The target is the flavin reductase domain protein FMN-binding, from Thermotogae: MDYEAMFKITYGMYVVTSETNGKKNGQIANVVFQVVAEPPTIAICINKQNLTHDFIQKSKVFGVSVLSQDTPLKLIGHFGFKSGRELDKFNDINHKIGVTGVPLLEDHCVANLEAKVVNAVDVGTHVVGYVKKVL
The starting binder is a nanobody, numbered straight along the chain: EVQLVESGGGLVQAGGSLRLFCAASGFKNSDYQDAWLRQAPGKRREWVALILSGGLRFYADSVKDRFTISRDNAKNTVSLQMNSLKPEDTAIYFCARKDDDGEELWGQGTQVTVSS
Everything that follows, structures and outcomes alike, is computed: these are a model's predictions of binding, not measurements.

The first round changes one residue in CDR3, the third binding loop. Applied to the working design, Asp100Leu is predicted to be roughly binding-neutral. The change swaps a small, negatively charged side chain for a greasy one. The model cannot place either version on the target with confidence, so there are no contacts to explain the result. The working design stays as it is, with Asp100.

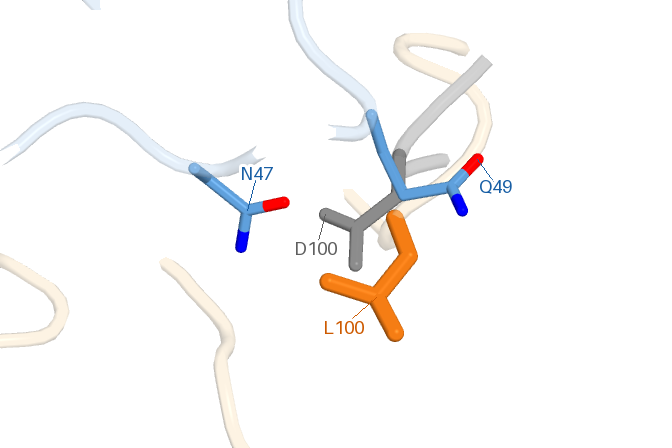
Asp100Leu, with the old side chain in gray, the new one in orange and the target's Asn47 and Gln49 in blue. Here and below, any dashes link polar atoms that lie close in one sampled model; a bond that most other predictions lack is treated as absent in the text.

The second round moves to CDR1, the first binding loop. With Asp34Ile, the predicted hold of the binder on the target loosens. Here too a charged side chain gives way to a bulkier, nonpolar one, and again neither version has a dependable pose. The direction of the result is plain, but its cause cannot be read from contacts. Asp34 stays.

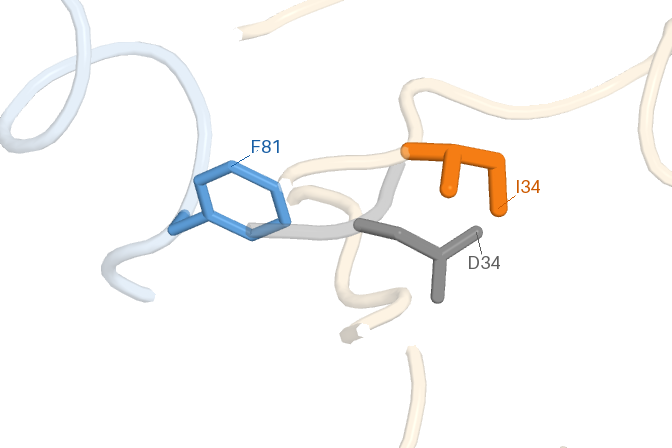
Asp34Ile, shown beside the target's Phe81.

The third round stays in CDR1. As a result of Asp31Thr, predicted affinity toward the target is neither gained nor lost to any real extent. Threonine is polar but uncharged, and in its model it makes no lasting contact with the target. The aspartate it replaces has no reliable pose to compare, so the contacts say little about why the two come out level. Asp31 stays.

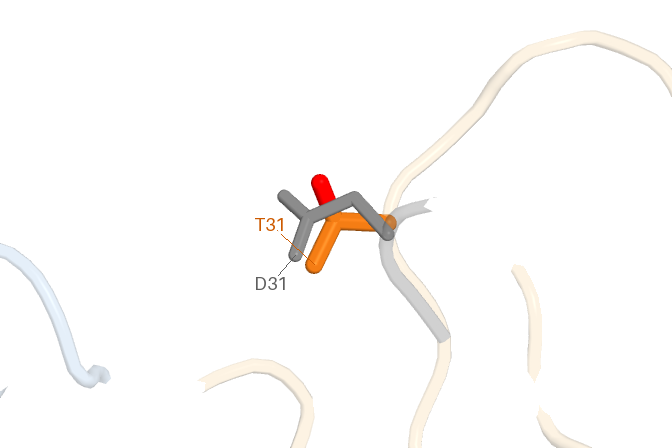
Asp31Thr, with the old binder laid onto the new pose and no target residue close enough to be drawn.

The fourth round turns to CDR2, the second binding loop. Applied to the working design, Phe58Arg is predicted to favor binding by a large margin. The phenylalanine has no trustworthy placement, whereas Arg58 settles against the target's Met13, on a strand, and Ile76, on a helix. Arginine may look out of place beside two nonpolar residues, but most of its length is a flexible hydrocarbon chain, which probably lies against them while the charge stays near water. The working design now carries Arg58.

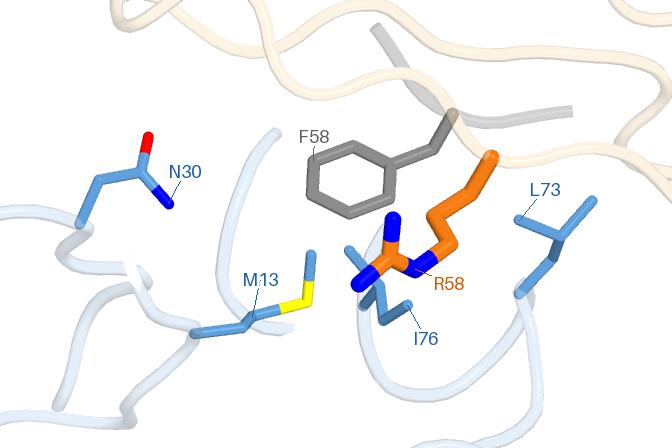
Phe58Arg, shown with the target's Met13, Asn30, Leu73 and Ile76.

The fifth round returns to position 100 in CDR3, now with a pose to examine. With Asp100Gly, the predicted hold of the binder on the target is essentially unchanged. Asp100 hydrogen-bonds to the target's Asn47 and rests on its Gln49. Glycine, with no side chain to offer, only grazes Asn47, Gln49 and Asn50. Losing a hydrogen bond at so little cost suggests that the bond is worth little overall, perhaps because a charged group must give up water to form it. Asp100 stays.

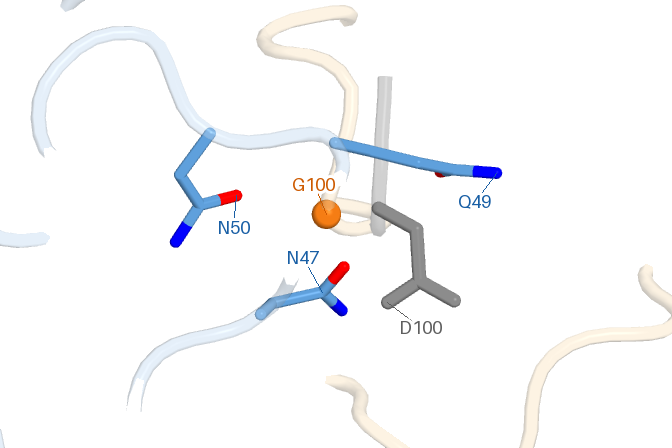
Asp100Gly, shown with the target's Asn47, Gln49 and Asn50.

The sixth round revisits position 34 in CDR1. As a result of Asp34Tyr, predicted affinity toward the target is lost, and heavily. Asp34 makes only light contact with the target's Phe81, so little direct binding is at stake. Yet with tyrosine in its place the model no longer finds a dependable pose at all. Tyrosine is far larger than aspartate, and a likely reading is that there is no room for it here. Asp34 stays.

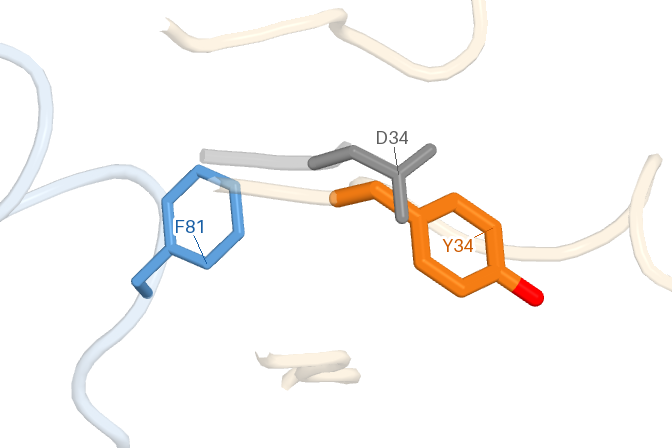
Asp34Tyr, shown beside the target's Phe81.

The seventh round makes four changes at once: Asn29Asp and Asp31Gly in CDR1, Arg58Tyr in CDR2 and Glu104Asp in CDR3. Applied to the working design, the set is predicted to disfavor binding. Asp29 gains a faint touch on the target's Gln49, where Asn29 had no steady contact. Gly31 cannot make the hydrogen bond that Asp31 makes to His126. Tyr58 still covers Met13 and Ile76, as Arg58 does. Glu104 lies against Phe81 and forms a salt bridge with Lys82, but the shorter Asp104 only brushes both. Elsewhere, the binder's Leu52 lets go of Met13. The combined loss of contacts probably matters, though no single change can be blamed. The working design keeps all four original residues.

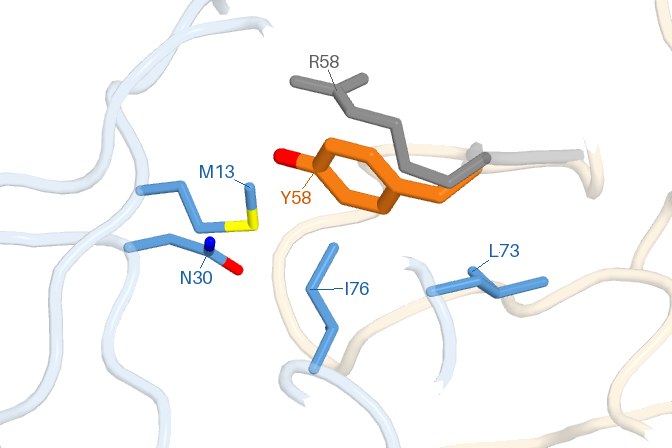
Arg58Tyr, one of the four changes, shown with the target's Met13, Asn30, Leu73 and Ile76.

The eighth round fills a bare spot in CDR2. With Gly54Leu, the predicted hold of the binder on the target tightens greatly. Gly54 makes only slight contact with the target's Phe7, Tyr11 and Asn30, while Leu54 sits firmly against Tyr11. The neighboring Leu56 also comes to rest on Asn30. There is a price: Asp31 loses its hydrogen bond to His126, and Leu52 loses its contacts with Ile28 and Asn30. The likely gain is nonpolar surface buried against an aromatic ring, which seems to outweigh those losses. The working design now carries Leu54 as well.

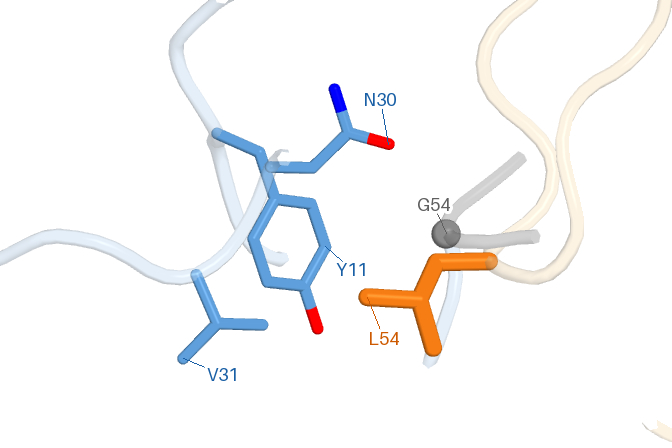
Gly54Leu, shown with the target's Tyr11, Asn30 and Val31.

The ninth round combines Leu50Ile, Leu52Phe and Leu56Ile in CDR2 with Glu103His in CDR3. As a result of these four changes, predicted affinity toward the target is clearly gained. Ile50 keeps the contacts of Leu50 with Leu73, Ile76 and Phe81, and Ile56 keeps those of Leu56 with Tyr11 and Asn30. Phe52 reaches further than Leu52, adding Ile28 and Ile76 to Met13. Glu103 lies near the target's Glu86, a pairing of like charges, and His103 touches that residue only lightly. The hydrogen bond from Asp31 to His126 also returns. Wider nonpolar cover and less repulsion are both plausible reasons, but the round cannot separate them. All four changes join the working design.

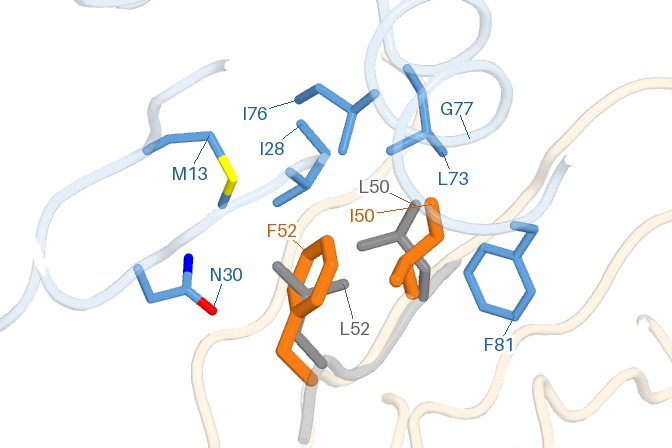
Leu50Ile and Leu52Phe, shown with the target's Met13, Ile28, Asn30, Leu73, Ile76, Gly77 and Phe81.

The tenth round tests another glycine, this time in CDR3. Applied to the working design, Gly102Asn is predicted to be about binding-neutral. Gly102 lightly touches the target's Phe81 and Ser83, and Asn102 instead hydrogen-bonds to Arg85. A new bond with no visible benefit may simply replace bonds that both partners already make to water. Gly102 stays.

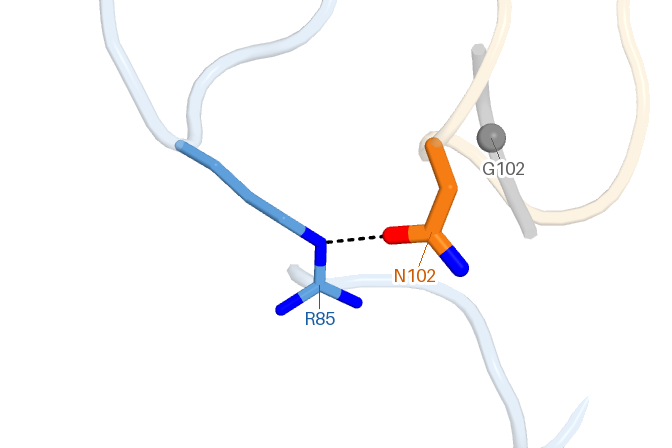
Gly102Asn, shown beside the target's Arg85.

The eleventh round changes four positions: Ile50Leu, Leu54Asn and Arg58Phe in CDR2, and Glu104Met in CDR3. With this set, the predicted hold of the binder on the target loosens severely. Much of the contact survives. Leu50 touches the same three residues as Ile50, Asn54 stays on Tyr11 and adds a hydrogen bond to Asn30, and Phe58 adds Leu73 to Met13 and Ile76. Met104 keeps Phe81 but cannot form the salt bridge with Lys82, and Phe52 comes away from Met13. These modest losses do not account for so large a drop, nor can it be assigned to one change. The working design is unaltered.

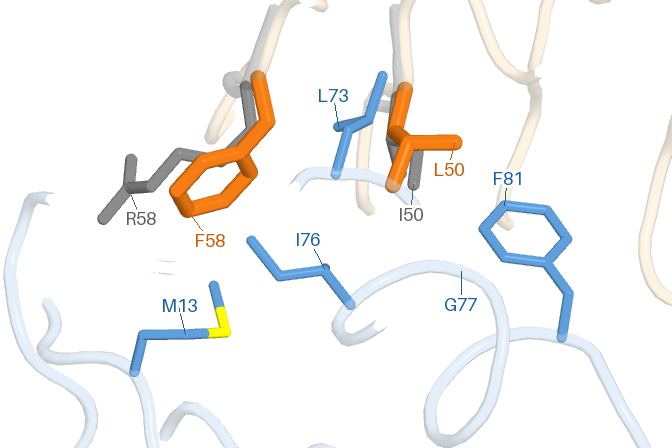
Ile50Leu and Arg58Phe, two of the four changes, shown with the target's Met13, Leu73, Ile76, Gly77 and Phe81.

The twelfth round makes a single change in CDR2. As a result of Ile56Arg, predicted affinity toward the target is lost by a wide margin. Ile56 nestles against Tyr11 and Asn30. Arg56 still lies on Tyr11 and even hydrogen-bonds to its backbone, but it leaves Asn30. A long, charged side chain probably suits this spot poorly, where a compact nonpolar one fits. Ile56 stays.

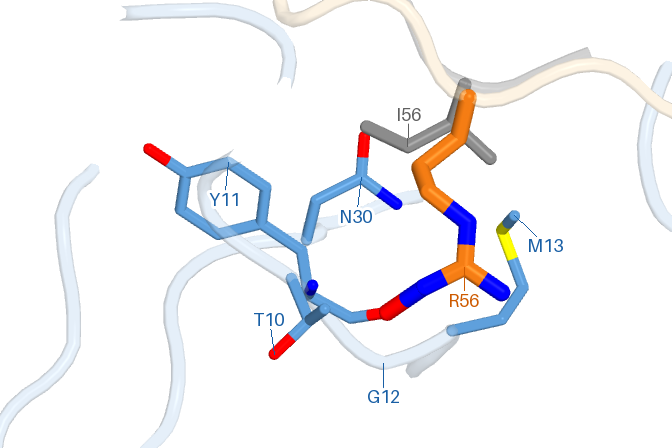
Ile56Arg, shown with the target's Thr10, Tyr11, Gly12, Met13 and Asn30.

The thirteenth round trims a side chain in CDR2. Applied to the working design, Leu54Val is predicted to be close to binding-neutral. Val54 keeps the contact with Tyr11 and adds Asn30, which Phe52 now reaches too. Both residues are nonpolar and similar in size, so either may cover the tyrosine well enough. Leu54 stays.

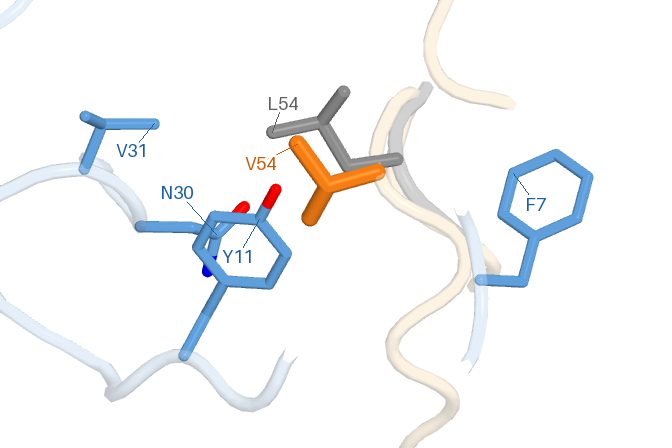
Leu54Val, shown with the target's Phe7, Tyr11, Asn30 and Val31.

The fourteenth round removes a charge in CDR3. With Glu104Gln, the predicted hold of the binder on the target is much the same. Gln104 stays against Phe81 but gives up the salt bridge with Lys82. That bridge probably adds little, since both charges can be satisfied by water instead. Glu104 stays.

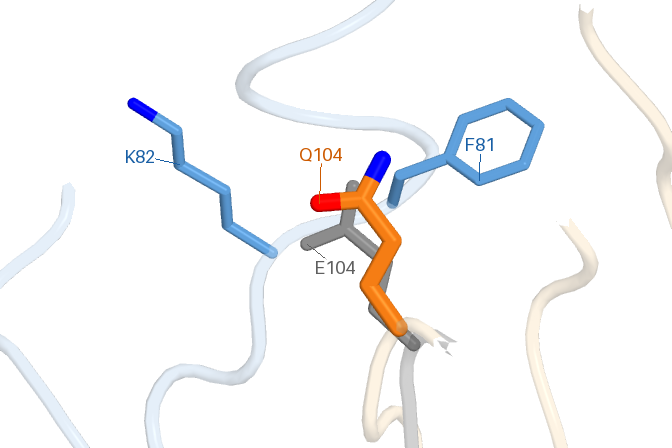
Glu104Gln, shown with the target's Phe81 and Lys82.

The fifteenth round combines Asp34Glu in CDR1 with Ile50Val, Leu54Ile and Ile56Leu in CDR2. As a result of these changes, predicted affinity toward the target is lost, again heavily. Glu34 touches Phe81 as lightly as Asp34 does. Val50, being smaller, loses Ile76. Ile54 holds Tyr11 and adds Asn30, while Leu56 shifts from Tyr11 and Asn30 to Met13. Asp31 loses its hydrogen bonds to Asn47 and His126. Each swap looks mild on paper, so the drop may reflect a disturbed fit across the loops, but the round does not show which change starts it. None is kept.

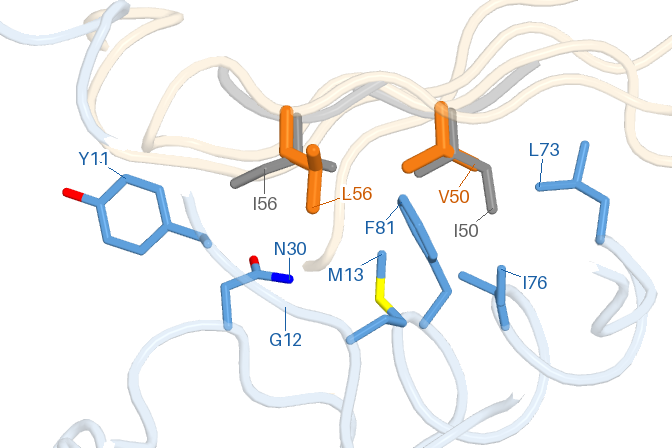
Ile50Val and Ile56Leu, two of the four changes, shown with the target's Tyr11, Gly12, Met13, Asn30, Leu73, Ile76 and Phe81.

The best design overall is therefore the one in place since the ninth round, carrying Leu50Ile, Leu52Phe, Gly54Leu, Leu56Ile, Phe58Arg and Glu103His, and it is predicted to bind far better than the start: EVQLVESGGGLVQAGGSLRLFCAASGFKNSDYQDAWLRQAPGKRREWVAIIFSLGIRRYADSVKDRFTISRDNAKNTVSLQMNSLKPEDTAIYFCARKDDDGHELWGQGTQVTVSS

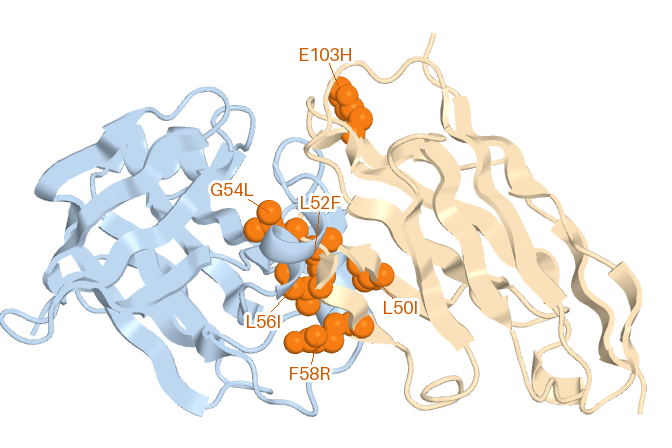
The whole modelled complex, with the target in pale blue, the binder in pale orange and the side chains that differ from the start as orange spheres.

What this target wants, on these predictions, is a nonpolar CDR2 laid over its own nonpolar surface. Binder positions 50 and 52 cover Met13, Ile28, Leu73, Ile76 and Phe81, and the model favors isoleucine and phenylalanine there, though they were only tested in company. Position 54 needs a nonpolar side chain over Tyr11: leucine clearly beats glycine, and valine does about as well. Position 56 also calls for a compact nonpolar residue, and arginine is to be avoided. Position 58 is the exception, where arginine is strongly favored over phenylalanine in the starting design. Tyrosine and phenylalanine later make similar contacts there, but only within sets that lose, so the case against them is less certain.

Around this core, the binder's Trp47 and Ala35 add nonpolar contact, with Phe81 as their shared partner, while the side chains of Gln33 and Lys98 hydrogen-bond to the backbone of Gly80. None of these four was varied, so they are best left alone. Position 34 favors a small aspartate: isoleucine and tyrosine both cost predicted affinity, and glutamate appears only in a losing set.

Polar contacts at the edge count for less than they seem to. Positions 100 and 102 tolerate change, and glutamine replaces Glu104 without clear cost, so contact with Phe81 may matter more there than the salt bridge. The predictions favor filling gaps over Tyr11 and the Met13 and Ile76 patch first, and keeping bulk away from position 34, before pursuing extra hydrogen bonds.